Biochemist: What surface does this 91-residue minibinder cover on its target, the ABM domain-containing protein from Tulasnella calospora MUT 4182?

The target sequence is: MSQDLSQFPSGKIILLAQIEAVSVDAANQIAQLLLAIKKNVEEAEPDSLTYRLSQFGTKIVVFEEYKDQKAVKFHEESEAYKALMEAAGTLVTKPPNIEYYREL

The binder starts as: GVDLSGLSRQERRAVRIARLFDRLLRRNPRMPRRLKRRFRRIARRVARRLGRERSEEEAERLARRVEKVAEATMENNPELAAWIIEKILNQ

Predicted complex (target, then binder):
Amino acid sequence: MSQDLSQFPSGKIILLAQIEAVSVDAANQIAQLLLAIKKNVEEAEPDSLTYRLSQFGTKIVVFEEYKDQKAVKFHEESEAYKALMEAAGTLVTKPPNIEYYREL
Amino acid sequence: GVDLSGLSRQERRAVRIARLFDRLLRRNPRMPRRLKRRFRRIARRVARRLGRERSEEEAERLARRVEKVAEATMENNPELAAWIIEKILNQ
């Protein structure tokens, strides 16, 4: 069964994103874009509660926590997020795997 | 006055994107029919989203974002291109 954001009408949301870059150089570029997103989260997104970045070679994992769906939408409307979306088409091998969870 | 080919700015942007998609789809004849249909649906969603933008500057910016992704990604990685454009449209 696929998870999607509409299944979370209220309450905290845990988001796991798994990204596979086309090369280590592409992964480093994605990492720089994600670091800019993380900076914006820390400075301007009070309802984006966790934003953790991990990298191994061409693989990147982002672990995220949001107060609610509104926080997710606010995050996705940021200029830093849009910059990643504009760049991703030549940097990643396929659509990132995005999964949503409840916090226990 | 009204011209049969006279389109609003928003309509011209939507046509520009639909024509770009048609051109890029023709360059990838092996693309599965399901993806071709997905891009045609995306073109219609783009047209609708452009009609909701309140400023010409925002509408042009949205159109250019979609075009940039399509030009960079659609031929070689159409599933990724569709995913990215759909994310843009949901913003």

Structural biologist: It covers a helical stretch, the following loop and the start of a strand. The target offers charged side chains at Glu76, Glu79, Lys82 and Glu86, then a largely nonpolar patch including Met85, Ala88, Gly89, Val92 and Pro95. The binder meets these mainly with its third and fourth helices. All structures and binding outcomes here are computational predictions, and none has been measured.

Biochemist: What happens on changing the binder's lysine 68 to isoleucine, in the third helix?

Structural biologist: The calculation favors it. Lys68 only grazes the target's Glu86, whereas Ile68 rests against it, probably helped by its compact, less flexible side chain. The binder's Arg65 also gains a salt bridge to target Glu79, and its Ile88 reaches target Met85. This variant becomes the parent sequence.

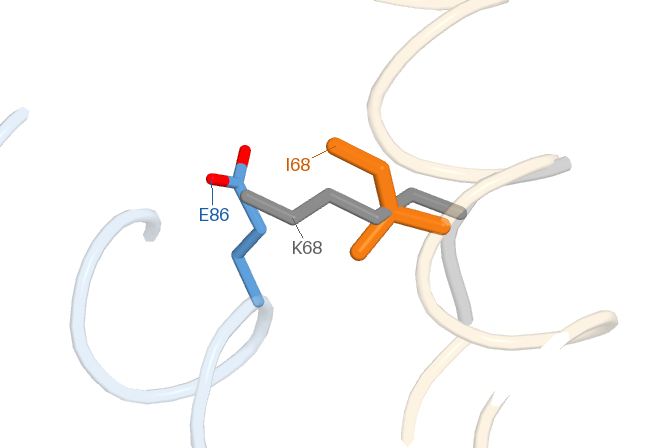
Lysine 68 to isoleucine beside target Glu86, with the old side chain gray, the new one orange and target residues blue. Each close-up shows one of several predicted models, with close polar atoms joined by dashes; the description keeps to bonds found in a majority of the models.

Biochemist: And leucine 80 to isoleucine, in the fourth helix?

Structural biologist: That is strongly disfavored. Leu80 nestles among the target's Gly89, Val92, Lys94 and Pro95, but with Ile80 no reliable complex is predicted. Isoleucine is just as hydrophobic but branches nearer the backbone, so shape seems to matter here.

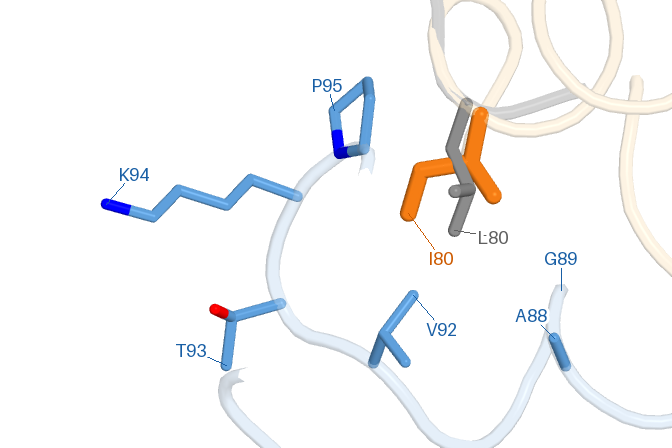
Leucine 80 to isoleucine near target Gly89, Val92, Lys94 and Pro95.

Biochemist: What about glutamate 79 to arginine together with leucine 80 to phenylalanine?

Structural biologist: The pair is heavily disfavored, leaving the binder's placement uncertain. In the parent sequence, the binder's Glu79 just brushes target Pro95, while Leu80 fits against the target's loop. Either the charge reversal or the bulky ring could be responsible.

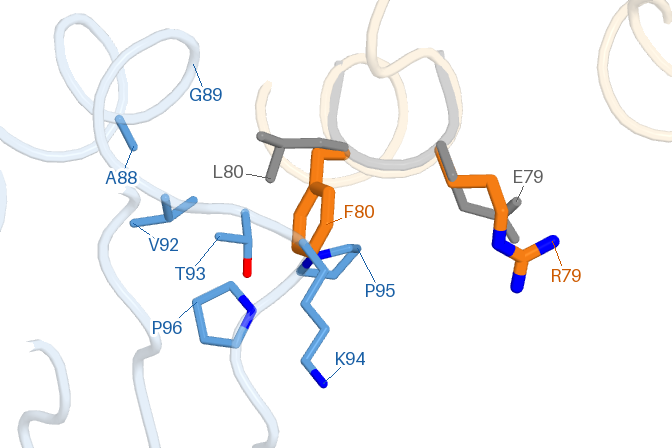
Glutamate 79 to arginine and leucine 80 to phenylalanine, overlaid on the parent's pose near target Gly89, Val92 and Pro95.

Biochemist: Suppose the third helix takes alanine 72 to histidine and threonine 73 to serine.

Structural biologist: The calculation disfavors this by a wide margin. His72 leans on target Thr90, which Ala72 hardly reaches. Ser73 keeps threonine's hydrogen bond to the backbone of target Gly89 but loses the packing there, perhaps for want of a methyl group. Contacts made by the binder's Arg65, Ile68 and Ile84 also disappear, and neither change can be blamed alone.

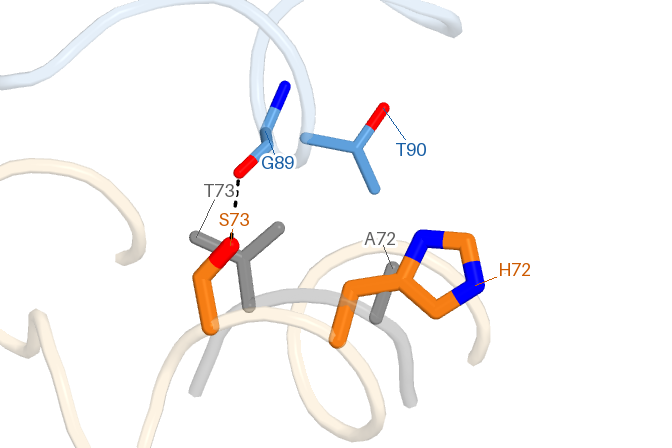
Alanine 72 to histidine and threonine 73 to serine beside target Gly89 and Thr90.

Biochemist: How do isoleucine 84 to leucine and isoleucine 88 to glutamine fare in the fourth helix?

Structural biologist: They are neither favored nor disfavored. Leu84 covers the target's Met85 and Ala88 as isoleucine does. Gln88 trades contact with Met85 for a hydrogen bond to the backbone of target Lys82, and the binder's Arg65 no longer sits near that lysine's positive charge. Gains and losses may cancel, and the parent sequence stays.

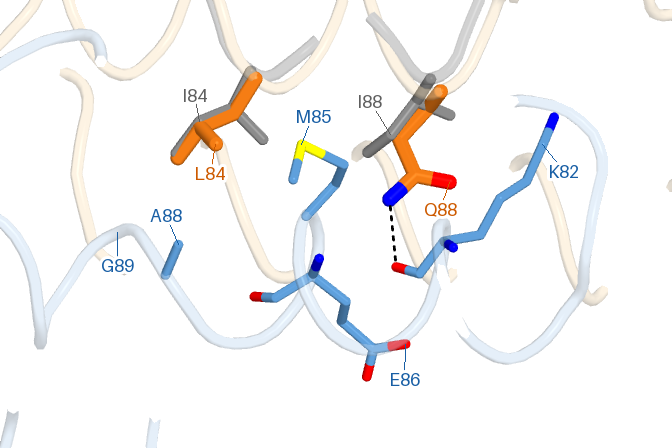
Isoleucine 84 to leucine and isoleucine 88 to glutamine near target Lys82, Met85 and Ala88.

Biochemist: What of arginine 65 to tryptophan with threonine 73 to alanine?

Structural biologist: This variant is sharply disfavored, and no dependable binding arrangement emerges. Arg65 forms salt bridges with the target's Glu79 and Glu86, which neutral tryptophan cannot do. Alanine lacks the hydroxyl that Thr73 offers the backbone of target Gly89. Either loss could matter.

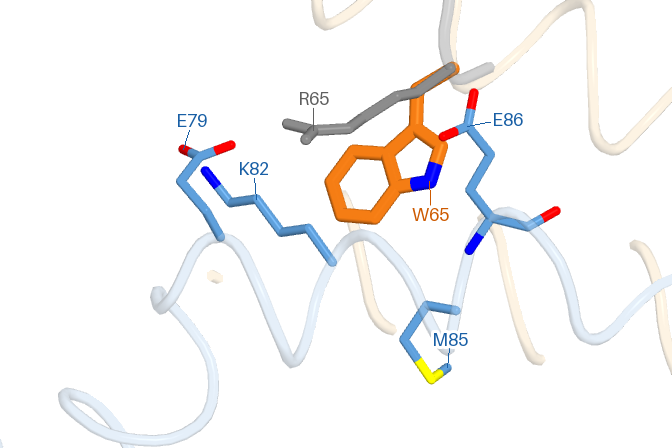
Arginine 65 to tryptophan among target Glu79, Lys82, Met85 and Glu86.

Biochemist: And isoleucine 84 to leucine paired with glutamine 91 to phenylalanine, at the binder's tip?

Structural biologist: This combination is favored, and both changes enter the parent sequence. Leu84 again keeps the contacts with target Met85 and Ala88. Gln91 lies against target Glu77, whereas Phe91 only skims target Lys73. These contacts do not explain the gain, and neither change is isolated.

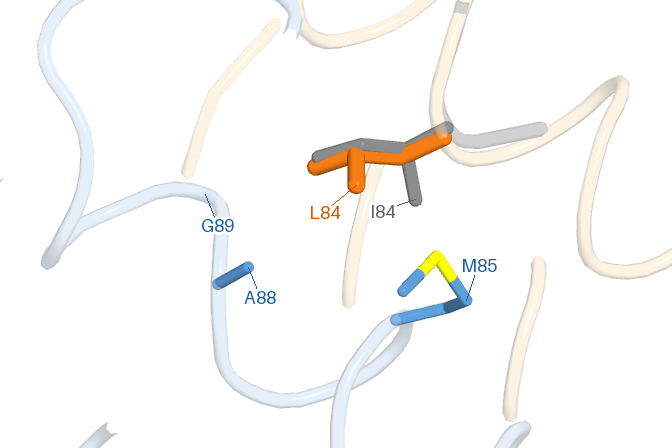
Isoleucine 84 to leucine against target Met85, Ala88 and Gly89.

Biochemist: What follows from leucine 84 to isoleucine plus asparagine 90 to tyrosine?

Structural biologist: The calculation strongly disfavors them. Position 84 still touches target Met85 and Ala88. Asn90, in the binder's tail, lies along target Glu76 and hydrogen-bonds to Glu77 and the backbone of Lys73, but Tyr90 finds no lasting contact. Since earlier parents carry Ile84, losing the small amide is the likelier cause.

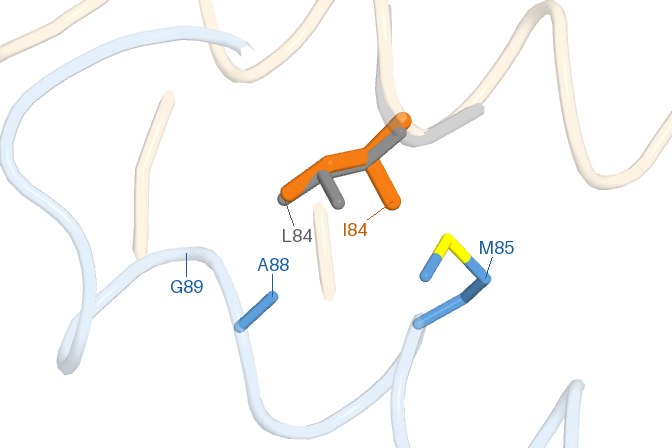
Leucine 84 to isoleucine next to target Met85, Ala88 and Gly89.

Biochemist: Take arginine 65 to lysine with threonine 73 to leucine.

Structural biologist: That is also greatly disfavored. Lys65 keeps the salt bridge to target Glu86 but loses the one to Glu79; arginine's broad charged group may span them better. Leu73 still meets target Gly89, but the binder moves, and its Val69, Leu80 and Trp83 lose contacts with target Glu86, Gly89 and Ile98, respectively. Either change might drive that movement.

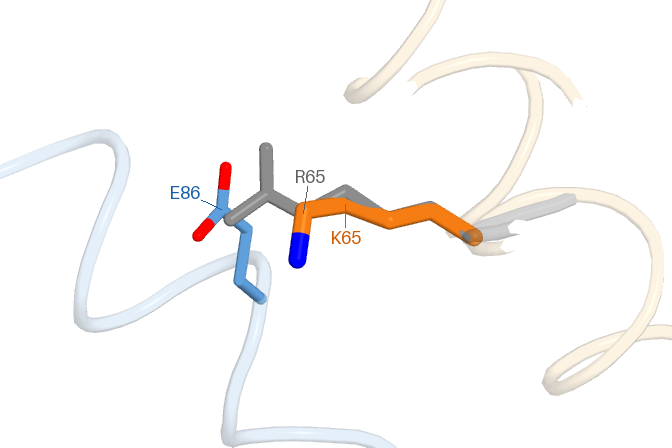
Arginine 65 to lysine near target Glu86, with the parent overlaid on the new pose.

Biochemist: What about isoleucine 68 to leucine and glutamate 79 to isoleucine?

Structural biologist: Together they are heavily disfavored, and the prediction cannot place the binder with assurance. The parent's Ile68 rests on target Glu86, and its Glu79 lightly touches target Pro95. Leucine might fit Glu86 less well, but this is another variant without the binder's Glu79, so the cause is unresolved.

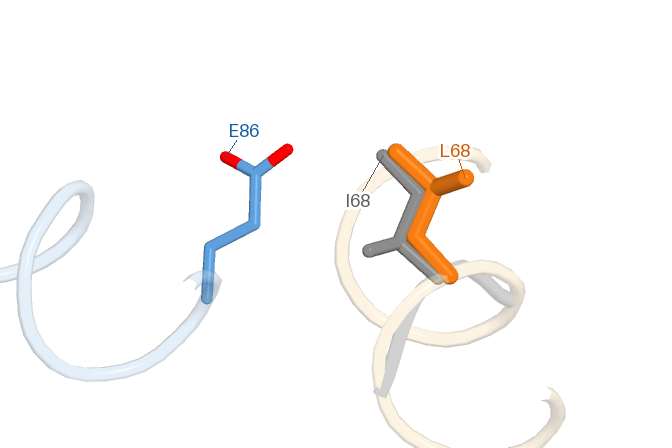
Isoleucine 68 to leucine beside target Glu86, overlaid on the parent's pose.

Biochemist: And alanine 72 to leucine by itself?

Structural biologist: It is disfavored by a large margin. Ala72 sits just within reach of target Thr90, whereas Leu72 contacts target Asn40, outside the usual site. The binder's Asn90 also loses its bond to the backbone of target Lys73 and its packing against Glu77. With the histidine variant, this suggests that a larger side chain here disturbs how the binder sits.

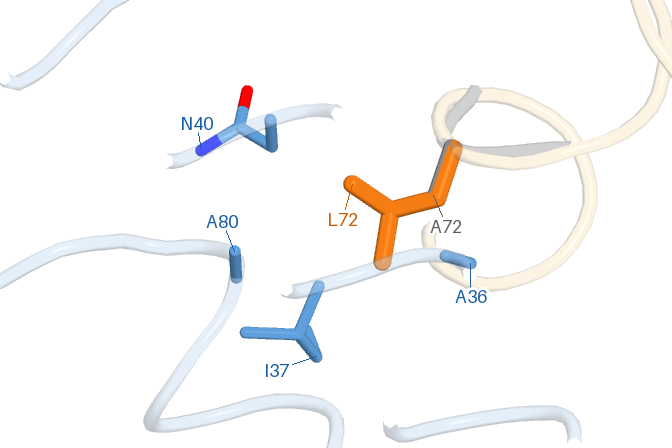
Alanine 72 to leucine near target Ala36, Ile37 and Asn40, with the parent overlaid on the new pose.

Biochemist: What does the binder's glutamate 79 to phenylalanine do alone?

Structural biologist: The calculation strongly disfavors it and yields no trustworthy complex. Losing a faint contact with target Pro95 hardly explains that. Glutamate near the start of a helix can stabilize it, so the effect may lie within the binder.

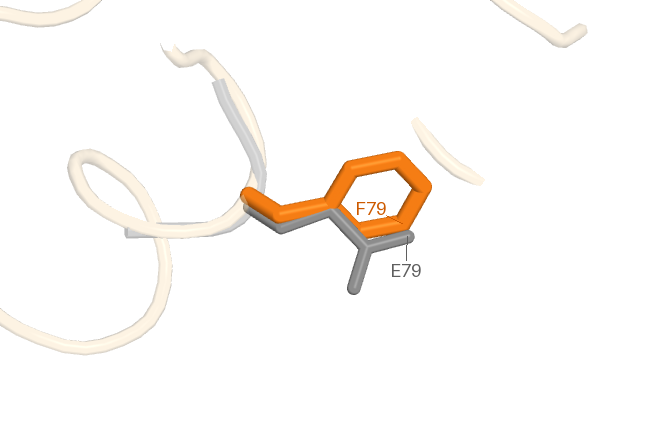
Glutamate 79 to phenylalanine overlaid on the parent's pose, with no target residue near enough to draw.

Biochemist: How about glutamate 79 to leucine with phenylalanine 91 to aspartate?

Structural biologist: These are sharply disfavored, again without a well-defined complex. The parent's residues only brush target Pro95 and Lys73, respectively. Asp91 could be repelled by the target's Glu76 and Glu77, though removing the binder's Glu79 may be enough by itself.

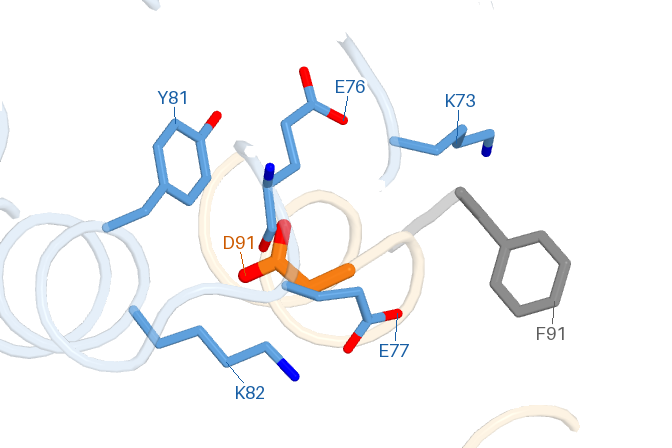
Phenylalanine 91 to aspartate near target Lys73, Glu76 and Glu77, overlaid on the parent's pose.

Biochemist: And arginine 61 to tyrosine, in the third helix?

Structural biologist: That change is greatly disfavored. A salt bridge to target Glu79 becomes a hydrogen bond. The binder's Ile68 and Val69 also let go of target Glu86, and its Ile88 leaves Met85. The charge pair probably helps hold the helices in position.

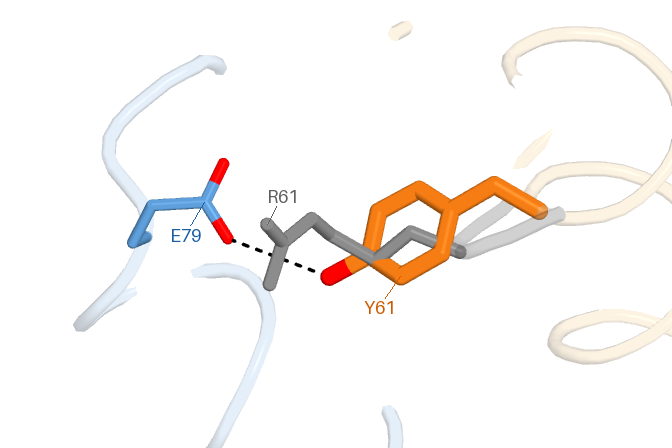
Arginine 61 to tyrosine opposite target Glu79.

Biochemist: What happens with glutamate 58 to tyrosine and lysine 87 to arginine?

Structural biologist: The calculation favors the pair. Glu58, in the third helix, sits near the similarly charged target Glu79; Tyr58 removes that likely repulsion and hydrogen-bonds to target Glu77. Arg87, in the fourth helix, gives up lysine's salt bridge to target Glu76 but keeps Met85 and adds Tyr81.

The binder's Arg49 gains a salt bridge to target Glu77, although Asn90 stops packing there, and its Ile88 and Phe91 form backbone hydrogen bonds to target Lys82 and Lys73, respectively. Credit cannot be divided, and both changes join the parent sequence.

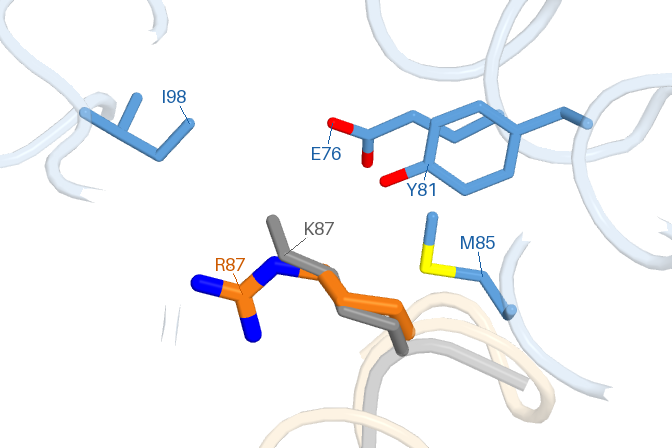
Lysine 87 to arginine among target Glu76, Tyr81, Met85 and Ile98.

Biochemist: Consider leucine 80 to isoleucine with phenylalanine 91 to tyrosine.

Structural biologist: This variant is heavily disfavored. Ile80 keeps leucine's neighbors, and Tyr91 leans on target Lys73 instead of bonding to it through the backbone. The binder's Arg49 loses its salt bridge, while its Asn77 and Asn90 lose bonds to the backbones of target Thr93 and Lys73. Ile80 is suspect from its earlier result, but tyrosine may contribute.

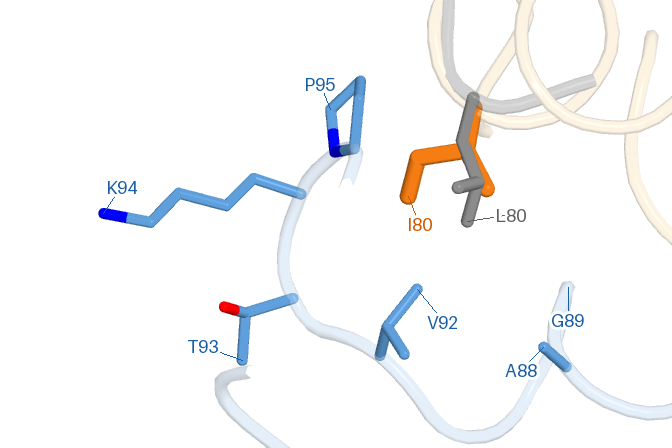
Leucine 80 to isoleucine against target Gly89, Val92, Lys94 and Pro95.

Biochemist: And threonine 73 to leucine alone?

Structural biologist: It is strongly disfavored, with no convincing placement of the binder. Thr73 lies against target Gly89, where the backbone is exposed. Leucine may be too large there, while the serine and alanine variants hint, less cleanly, that smaller is no better.

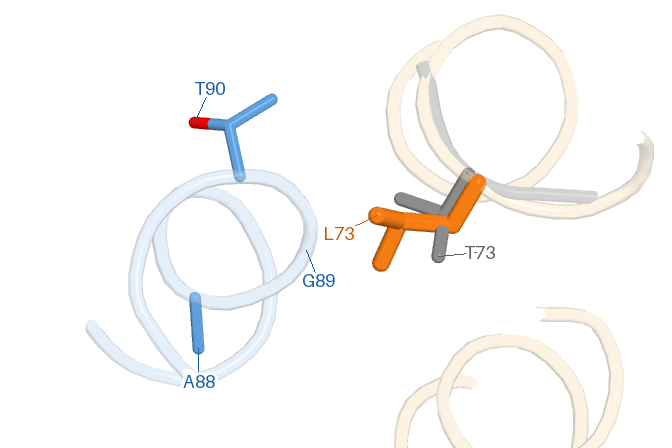
Threonine 73 to leucine near target Ala88, Gly89 and Thr90, overlaid on the parent's pose.

Biochemist: What of isoleucine 88 to proline with phenylalanine 91 to tyrosine?

Structural biologist: The calculation disfavors them by a wide margin. Pro88 loses isoleucine's contact with target Met85 and its backbone bond to Lys82, and proline may distort the helix. Tyr91 leaves target Lys73, touching Leu5 and hydrogen-bonding to Glu76 and Tyr100. Meanwhile the binder's Arg49, Val69 and Arg87 lose contacts, and its Arg61 nears the positive target Lys82. Neither change is isolated.

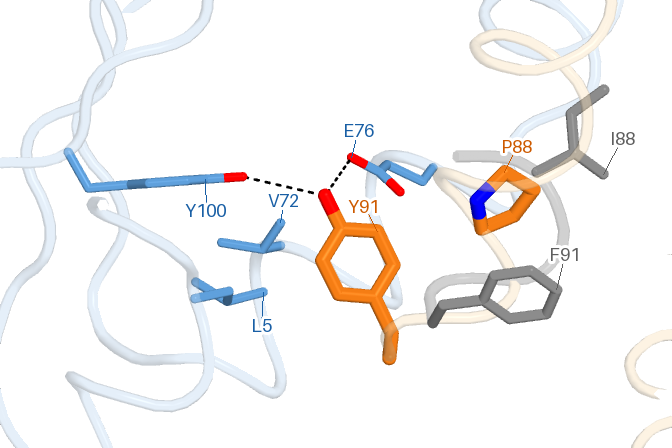
Isoleucine 88 to proline and phenylalanine 91 to tyrosine near target Leu5, Glu76 and Tyr100, with the parent overlaid on the new pose.

Biochemist: Which design comes out best overall?

Structural biologist: The one carrying Tyr58, Ile68, Leu84, Arg87 and Phe91. The calculation strongly favors it over the start and predicts its interface with confidence.

Its sequence is: GVDLSGLSRQERRAVRIARLFDRLLRRNPRMPRRLKRRFRRIARRVARRLGRERSEEYAERLARRVEIVAEATMENNPELAAWLIERILNF

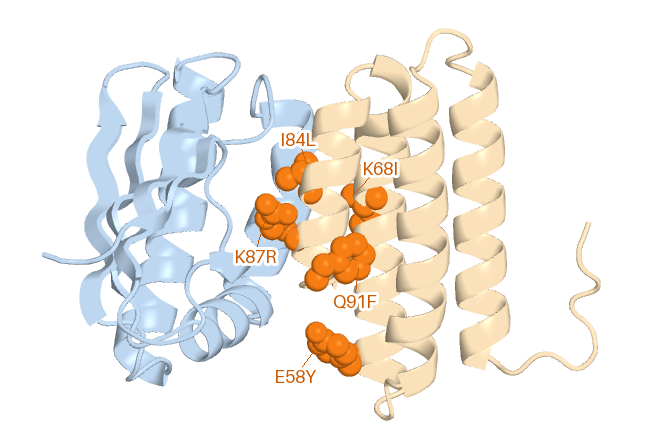
The final complex, with the target pale blue, the binder pale orange and side chains that differ from the start as orange spheres.

Biochemist: So what does this target want from a binder?

Structural biologist: The predictions favor arginines at binder positions 61 and 65, facing the target's Glu79 and Glu86, with isoleucine at 68 alongside. Near the target's glutamates, they favor tyrosine over glutamate at 58, at least when paired with Arg87.

Over the nonpolar patch, they favor leucine specifically at 80 and accept leucine or isoleucine at 84. The binder's Trp83 covers target Met85, Pro95, Pro96 and Ile98, though no variant tests it. Close to the target's backbone, they favor compact binder residues: Ala72, Thr73 and, less certainly, Asn90.

They argue against added bulk at 72 or 73, loss of charge at 61, and replacing the binder's Glu79, despite its slight contact. Proline at 88 and tyrosine or aspartate at 91 are suspect, but appear only alongside other changes.